# Nanobody mutations against a molybdopterin synthase sulfur carrier subunit

The target was the molybdopterin synthase sulfur carrier subunit from Candidatus Thermoplasmatota.

Target sequence: MPKILLFSTLREKLGIKELQLEVEGTVLDILREMEKIGYPVGDLVLKDGKVKRGFIILVNGKNIVHLEGLSTRVGVADKVAIFPPAGGG

Starting nanobody, numbered sequentially: QVQLQESGGGLVQPGGSLRLSCIASGRTSSIFMVGWFRQVPGKERTFVSGIRWIGSSTYYVNSVKGRFTISRDRAKNTVYLQMNSLKPEDTAVYYCAANYRNEPYFYWGQGTQVTVSS

The predicted pose of the binder on its target:
């Protein structure tokens, strides 16, 4: 099960710092599954189908902008880390 | 754990209003957030609005801002969703859901149907 790590103000808004999901797929599939189970992370980090300015999504430490973006595949042993904009409130 | 029961759904014309209620029972004192979600047949459940159980923070998706208002009456263990200026695209089953801090599982109600049709 991939592990999803939430940082900074995302933790405060959602009340949780990590999740394990029972789904594999793209980063986008992961965001959709989180919403289905009650965590609207996609609504917080996406605008018009793209990652909002200042948000960072890492798969195993690599920024998805250097991979396949939201289509980056996430396997059962992978970690996805999501960071909100620094200092932005 | 918390149990949730929705009510207030129904059939309404475009431009009309409905108020949904979500009554919480069981383990209610440590609820972190209560949210409203909606699901159209054949599509995934999506977030609509949320409110912190304690404090004043509210959240809305852009498509409902200015039309929907979430509120809470802790004395009645109830969360409301006031839906104004309803559109056909608001037609869905609406679910209430709640979580606890540092616990990953949300607890869900049974859903209430909202239909906006002329």
């Amino acid at each position: 099960m991939p592990k999803i790590l939430l940082f900074s103000t995302l933790r405060e808004k959602l009340g949780i710092k990590e999740l394990q999901l029972e789904v594999e797929g793209t980063v986008l599939d992961i965001l959709r599954e989180m919403e289905k189970i009650g965590y609207p992370v996609g609504d917080l980090v996406l605008k018009d189908g793209k990652v909002k300015r200042g948000f960072i999504i890492l798969v195993n430490g690599k920024n998805i902008v250097h991979l396949e973006g939201l289509s980056t595949r996430v396997g059962v042993a992978d970690k996805v880390a999501i960071f909100p904009p620094a200092g932005g409130g | 754990q918390v149990q949730l029961q929705e009510s207030g759904g129904g059939l309404v014309q475009p431009g009309g209003s409905l108020r949904l209620s979500c009554i919480a029972s069981g383990r209610t004192s440590s609820i972190f957030m209560v949210g409203w979600f909606r699901q159209v047949p054949g599509k995934e459940r999506t977030f609509v609005s949320g409110i912190r159980w304690i404090g004043s923070s509210t959240y809305y998706v852009n498509s409902v801002k200015g039309r929907f208002t979430i509120s809470r009456d802790r004395a009645k263990n109830t969360v409301y969703l006031q839906m104004n200026s309803l559109k056909p695209e608001d037609t869905a089953v609406y679910y209430c859901a709640a979580n606890y801090r540092n616990e990953p599982y949300f607890y869900w109600g049974q859903g209430t149907q909202v239909t906006v049709s002329s």

All structures and binding effects were predicted computationally, and none was measured.

## R101V

Per the model, R101V probably impaired recognition of the target severely. Binder R101, in CDR3, had only grazed target G15, yet the mutant could not be placed reliably. So slight a contact did not explain the loss, although a β-branched valine might have altered the loop's shape. The starting design remained the running best.

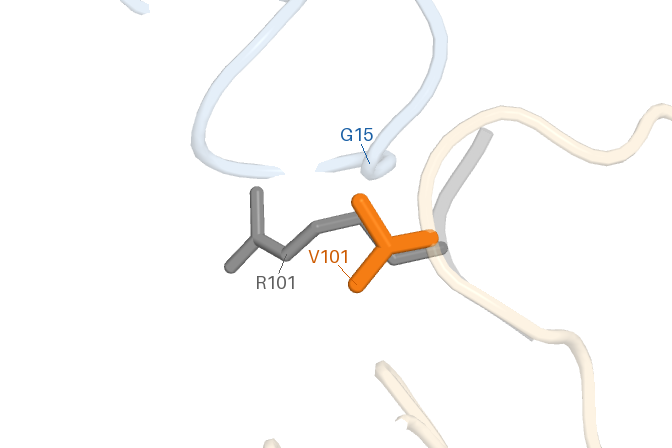
R101V near target G15, with the old side chain gray, the new one orange and target residues blue. The close-ups each come from a single predicted structure, whose polar contacts are dashed; some don't hold up in repeat predictions, and the text doesn't count them.

## F106Y

With F106Y, the binder was predicted to bind more avidly. In CDR3, F106 had rested against target G38 and Y39. Tyrosine kept this packing and added a hydrogen bond to the G38 backbone, suggesting that its hydroxyl suited the exposed main chain. The mutant became the running best.

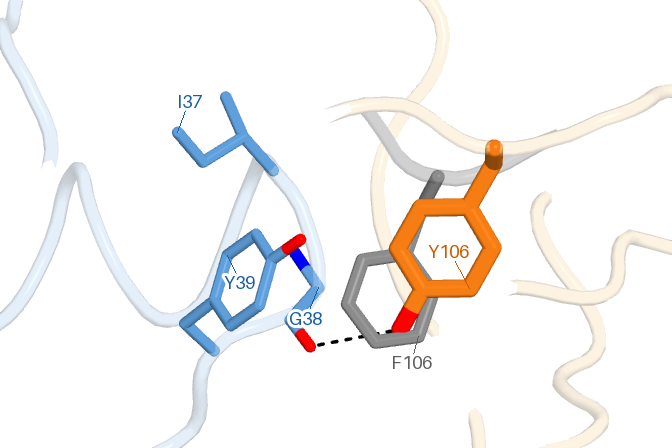
F106Y beside target I37, G38 and Y39.

## R52Q and S57T

Applied together, the CDR2 mutations R52Q and S57T were predicted to benefit binding. R52 had only brushed target E12 and K13, whereas Q52 hydrogen-bonded to the K13 backbone. Neither serine nor threonine at 57 made a lasting contact. A neutral amide plausibly suited the neighborhood of a lysine better than arginine did, but the two effects were not separated. Both mutations were carried forward.

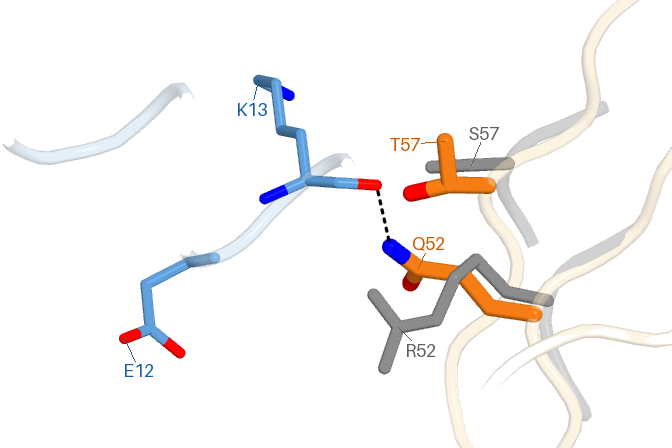
R52Q and S57T with target E12 and K13.

## Y59L and N99I

Per the model, Y59L with N99I probably impaired recognition severely. In CDR2, Y59 had hydrogen-bonded to the target K13 backbone and packed against P40 and L44, while N99 in CDR3 had lightly touched target Y39. Both replacements removed polar groups, but without a reliable modelled complex, neither could be singled out. The pair was discarded.

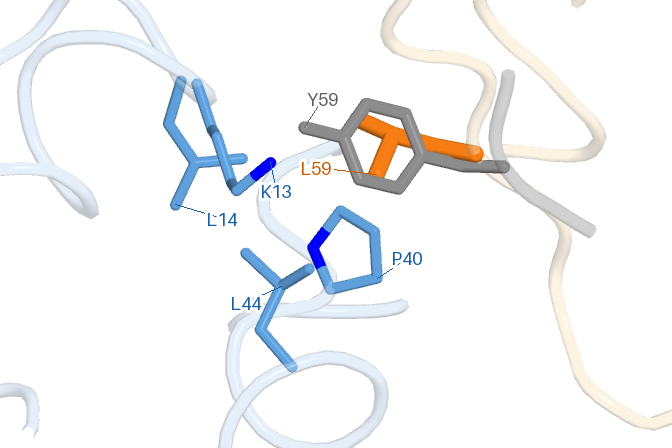
Y59L with target K13, L14, P40 and L44.

## P104K

With P104K in CDR3, the binder was expected to bind much as before. Proline had grazed target L19 and Y39. Lysine packed against L19 and hydrogen-bonded to the Q20 backbone, while its own backbone bonded to Y39. Binder N99 also gained a hydrogen bond to Y39. These additions brought no clear predicted gain, and the running best was unchanged.

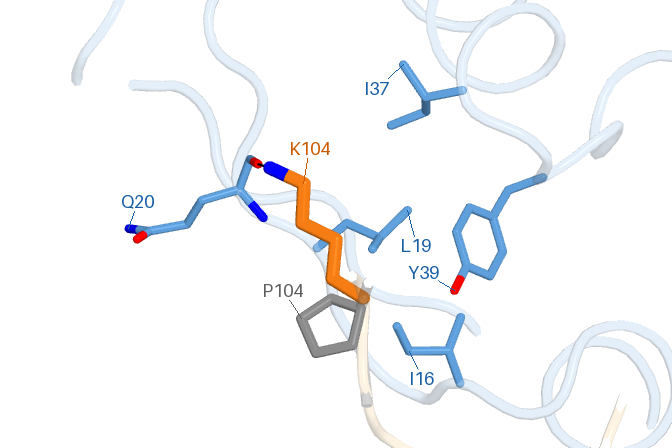
P104K among target I16, L19, Q20, I37 and Y39.

## P104L and Y106N

The CDR3 pair P104L and Y106N was predicted to be beneficial for binding. L104 packed against target Y39, which proline had only brushed. N106 gave up the tyrosine's contacts, but neighboring binder Y105 took over the packing on target G38 and the hydrogen bond to its backbone. Binder N99 also bonded to Y39. The loop appeared to have resettled, though neither mutation could be credited alone. This mutant became the running best, with N106 superseding Y106.

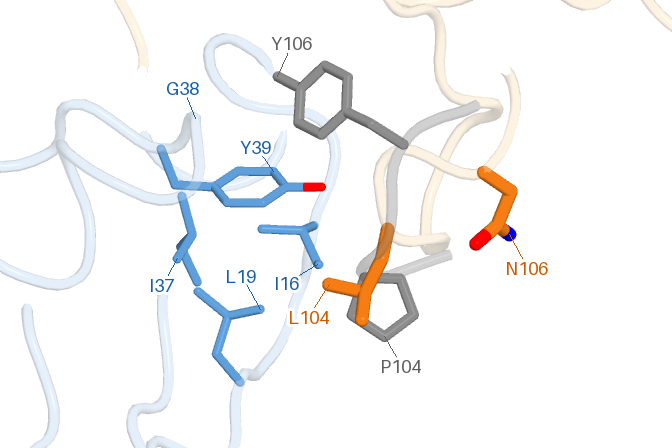
P104L and Y106N with target I16, L19, I37, G38 and Y39.

## F32S and R101D

Per the model, F32S with R101D probably impaired recognition. F32, in CDR1, had covered target K13, L14 and G15, and R101 now packed against G15. Both replacements merely skimmed G15. Binder N99 and E103 lost their hydrogen bonds to target Y39, while the Y105 backbone gained one, and Q52 switched from the target K13 backbone to that of E12. Reduced packing was a plausible cause, and the pair was not kept.

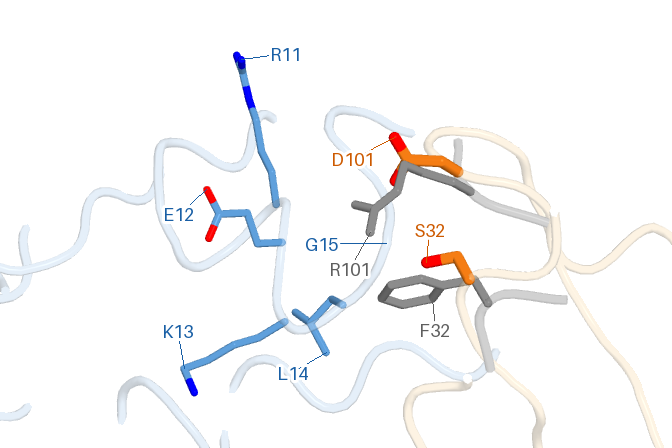
F32S and R101D along target R11 to G15.

## N99D and R101N

With N99D and R101N, the binder was predicted to bind far less avidly. N99 had hydrogen-bonded to target Y39 and R101 had lain against G15, but the mutant yielded no dependable pose. Placing a negative charge at 99 or shortening the side chain at 101 could each have disturbed CDR3. The running best stood.

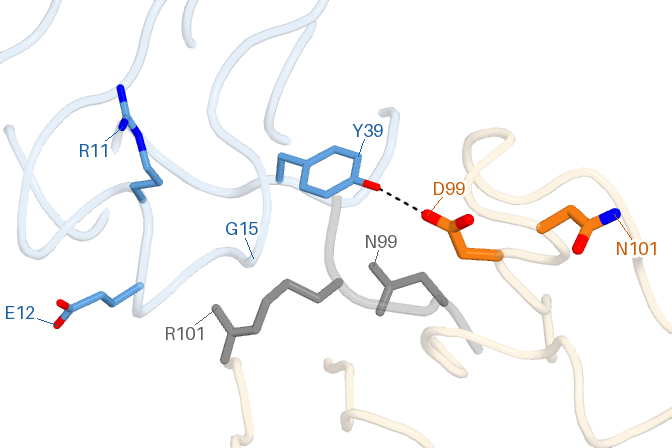
N99D and R101N with target R11, E12, G15 and Y39.

## F32L

F32L was predicted to be strongly detrimental to binding. Leucine kept the contact with target G15 but no longer reached K13 or L14. Binder R101 also lost its packing on G15, as did framework T46 on target K36. Hydrophobicity alone apparently could not replace the broad, flat ring, so F32 was retained.

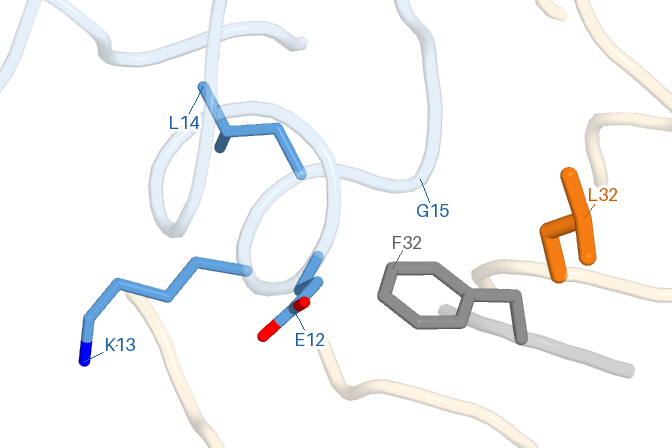
F32L beside target E12, K13, L14 and G15.

## R101Q

Per the model, R101Q probably left recognition intact. Glutamine packed against target G15 as arginine had. Positive charge therefore seemed dispensable here, and the contrast with valine on the starting design suggested a preference for a long, flexible, polar side chain. The running best kept R101.

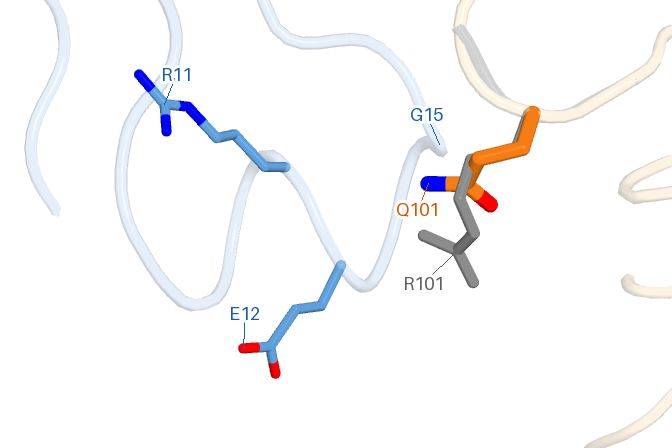
R101Q near target R11, E12 and G15.

## L104M and Y105I

With L104M and Y105I, the binder was expected to bind far less avidly. M104 extended the packing from target Y39 to L19. I105 still lay against G38 and Y39, and its backbone bonded to Y39, but the hydrogen bond to the G38 backbone was gone. Binder N99 and E103 lost their bonds to Y39, and R101 its packing on target G15. The added contacts apparently did not offset these losses, and both mutations were dropped.

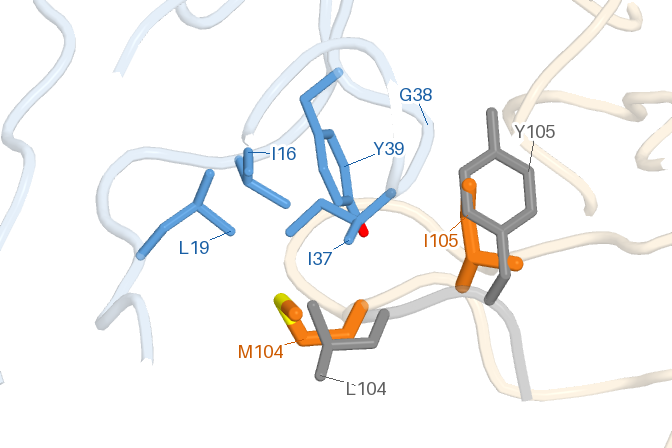
Y105I and L104M with target I16, L19, I37, G38 and Y39.

## N99I and R101N

Applied to this binder, N99I with R101N was predicted to be highly detrimental. I99 packed against target Y39 but could not supply asparagine's hydrogen bond, and the shorter N101 scarcely reached target G15. Either change might have accounted for the decline, and neither was adopted.

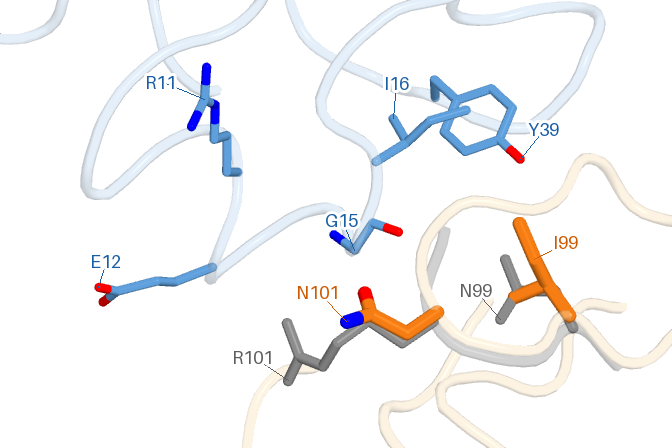
R101N and N99I with target R11, E12, G15, I16 and Y39.

## N99I and N102S

Per the model, N99I with N102S probably impaired recognition severely. N99 had bonded to target Y39, and N102 in CDR3 had formed a backbone-to-backbone hydrogen bond with target G15. The mutant's placement was uncertain. Serine could in principle keep a backbone bond, so suspicion fell on the recurring N99I, although it was never tested alone. The running best was unchanged.

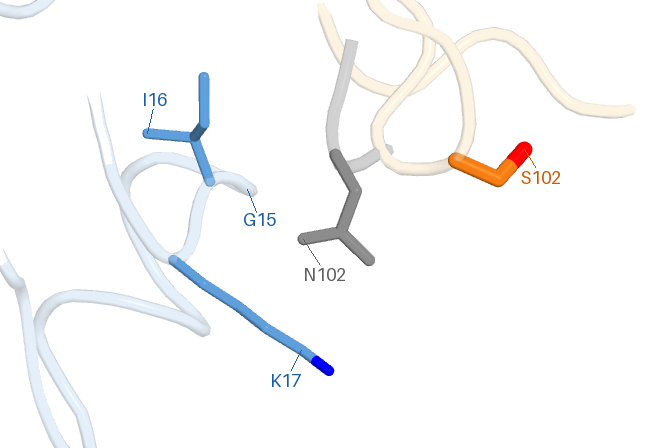
N102S near target G15, I16 and K17, with the mutant overlaid on the earlier design's pose.

## N102R and L104Y

With N102R and L104Y, the binder was predicted to bind less avidly. R102 preserved the backbone bond to target G15, and Y104 widened the packing from Y39 to I16 and L19. The contacts did not explain the decline, although an arginine near target K17 might have been unfavorable. The pair was not carried forward.

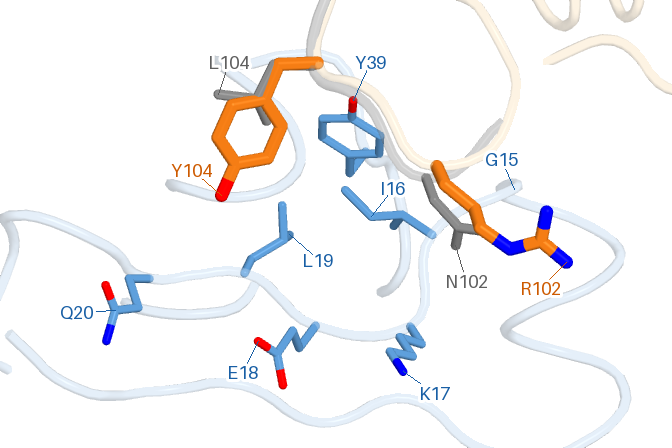
L104Y and N102R with target G15 to Q20 and Y39.

## M33E and Y105W

M33E with Y105W was predicted to be strongly detrimental to binding. Binder M33, in CDR1, had just brushed target K13, while Y105 had packed against G38 and Y39 and bonded to the G38 backbone. No trustworthy complex emerged. Either the new charge or the bulkier ring could have been responsible, and both were discarded.

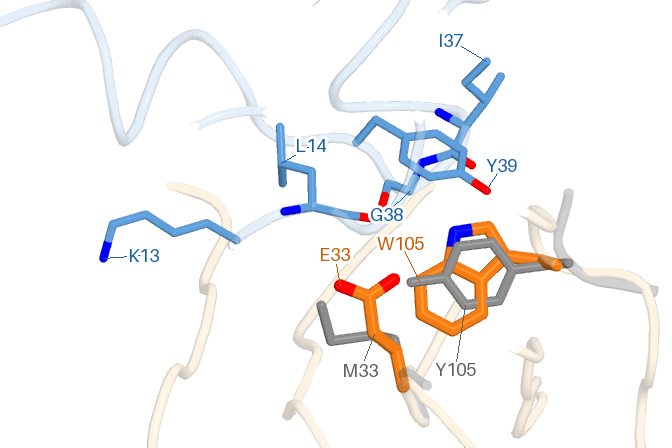
Y105W and M33E with target K13, L14, I37, G38 and Y39, with the mutant overlaid on the earlier design's pose.

## Y59L and Y105W

Per the model, Y59L with Y105W probably left recognition intact. W105 reproduced the tyrosine's packing and its bond to the target G38 backbone. L59 kept target L14 and P40 but lost L44 and the K13 backbone bond. Binder Q52 gained a bond to the target E12 backbone and T57 packed on K13, whereas N99 lost its bond to target Y39 and framework F47 its packing on E35 and K36.

The running best stood. Tolerance of this pair pointed indirectly to N99I and M33E as the likelier liabilities in the earlier pairings.

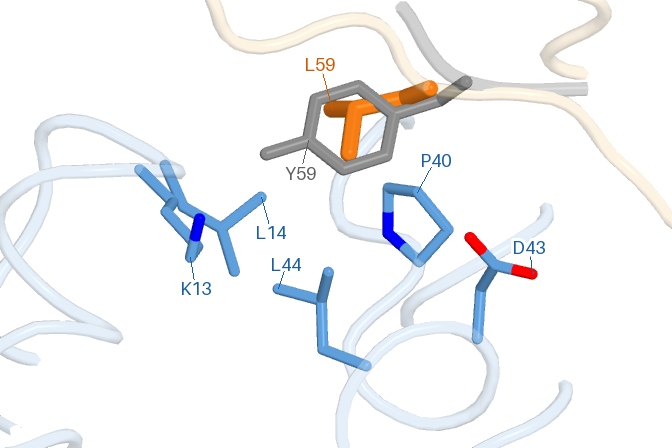
Y59L with target K13, L14, P40, D43 and L44.

## Y59Q

With Y59Q, the binder was expected to bind about as before. Of the tyrosine's contacts, glutamine retained only target P40. Binder F32 and Q52 also lost their contacts with target K13, and F47 its packing on E35. That these losses cost so little suggested a permissive position, but Y59 stayed in the running best.

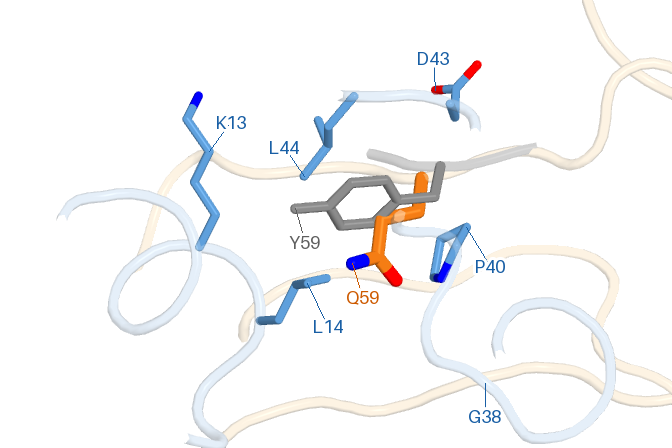
Y59Q with target K13, L14, G38, P40, D43 and L44.

## F32V

F32V was predicted to be detrimental to binding. Valine touched target G15 but not K13 or L14. Binder Q52 and Y59 lost their bonds to the K13 backbone, while T57 bonded to K13, M33 packed on L14, and N99 switched from target Y39 to the L14 backbone. This rearrangement may have partly compensated, since the predicted loss was smaller than with leucine. F32 was retained.

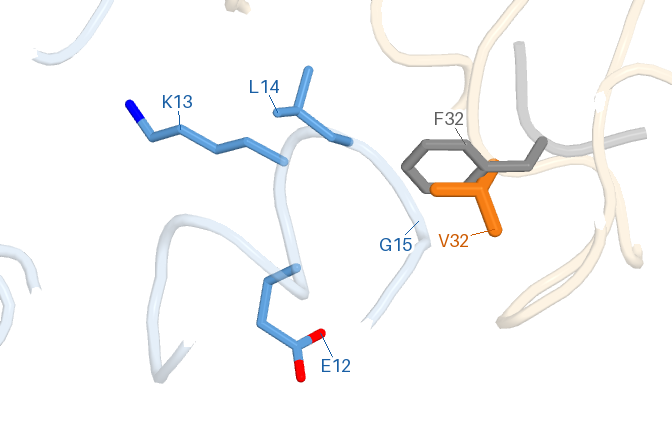
F32V beside target E12, K13, L14 and G15.

## Final design and target preferences

The best design overall carried R52Q, S57T, P104L and Y106N. It had a confidently modelled interface and was predicted to bind far better than the start.

Final sequence: QVQLQESGGGLVQPGGSLRLSCIASGRTSSIFMVGWFRQVPGKERTFVSGIQWIGSTTYYVNSVKGRFTISRDRAKNTVYLQMNSLKPEDTAVYYCAANYRNELYNYWGQGTQVTVSS

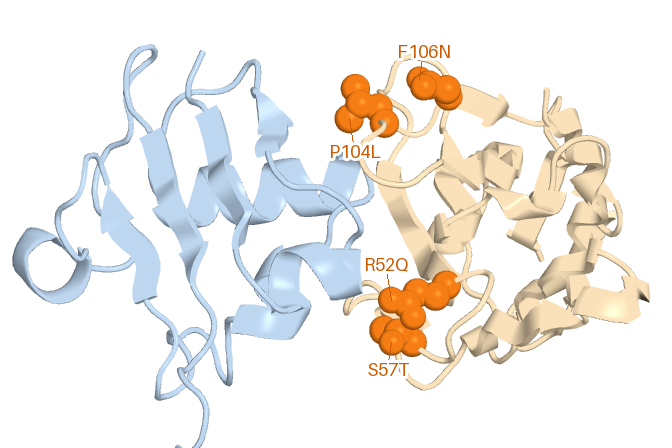
The final complex, with the target pale blue, the binder pale orange and side chains differing from the start as orange spheres.

The predictions favored a binder that covered two target patches and hydrogen-bonded to their exposed backbone. At target K13 to G15, they favored the phenylalanine ring at binder 32, glutamine at 52 (introduced with T57), a long polar residue such as arginine or glutamine at 101, and a backbone bond from 102. At target G38 and Y39, they favored asparagine at 99, leucine at 104 (introduced with N106), and an aromatic hydrogen-bond donor, tyrosine or possibly tryptophan, at 105. Position 59 was comparatively tolerant.

The unmutated framework completed the modelled interface. Binder F37, T46, F47 and V61 packed around target E35 to P40, and binder E44 and K65 formed salt bridges with target K36 and D43, respectively, although E44 also lay near the like-charged target E33.

The predictions disfavored smaller residues at 32 and valine at 101. They also disfavored every pair that replaced N99 or introduced E33, I105 or R102 into the binder, though those effects were not isolated. Additional contacts from position 104 toward target L19 never accompanied a clear predicted gain.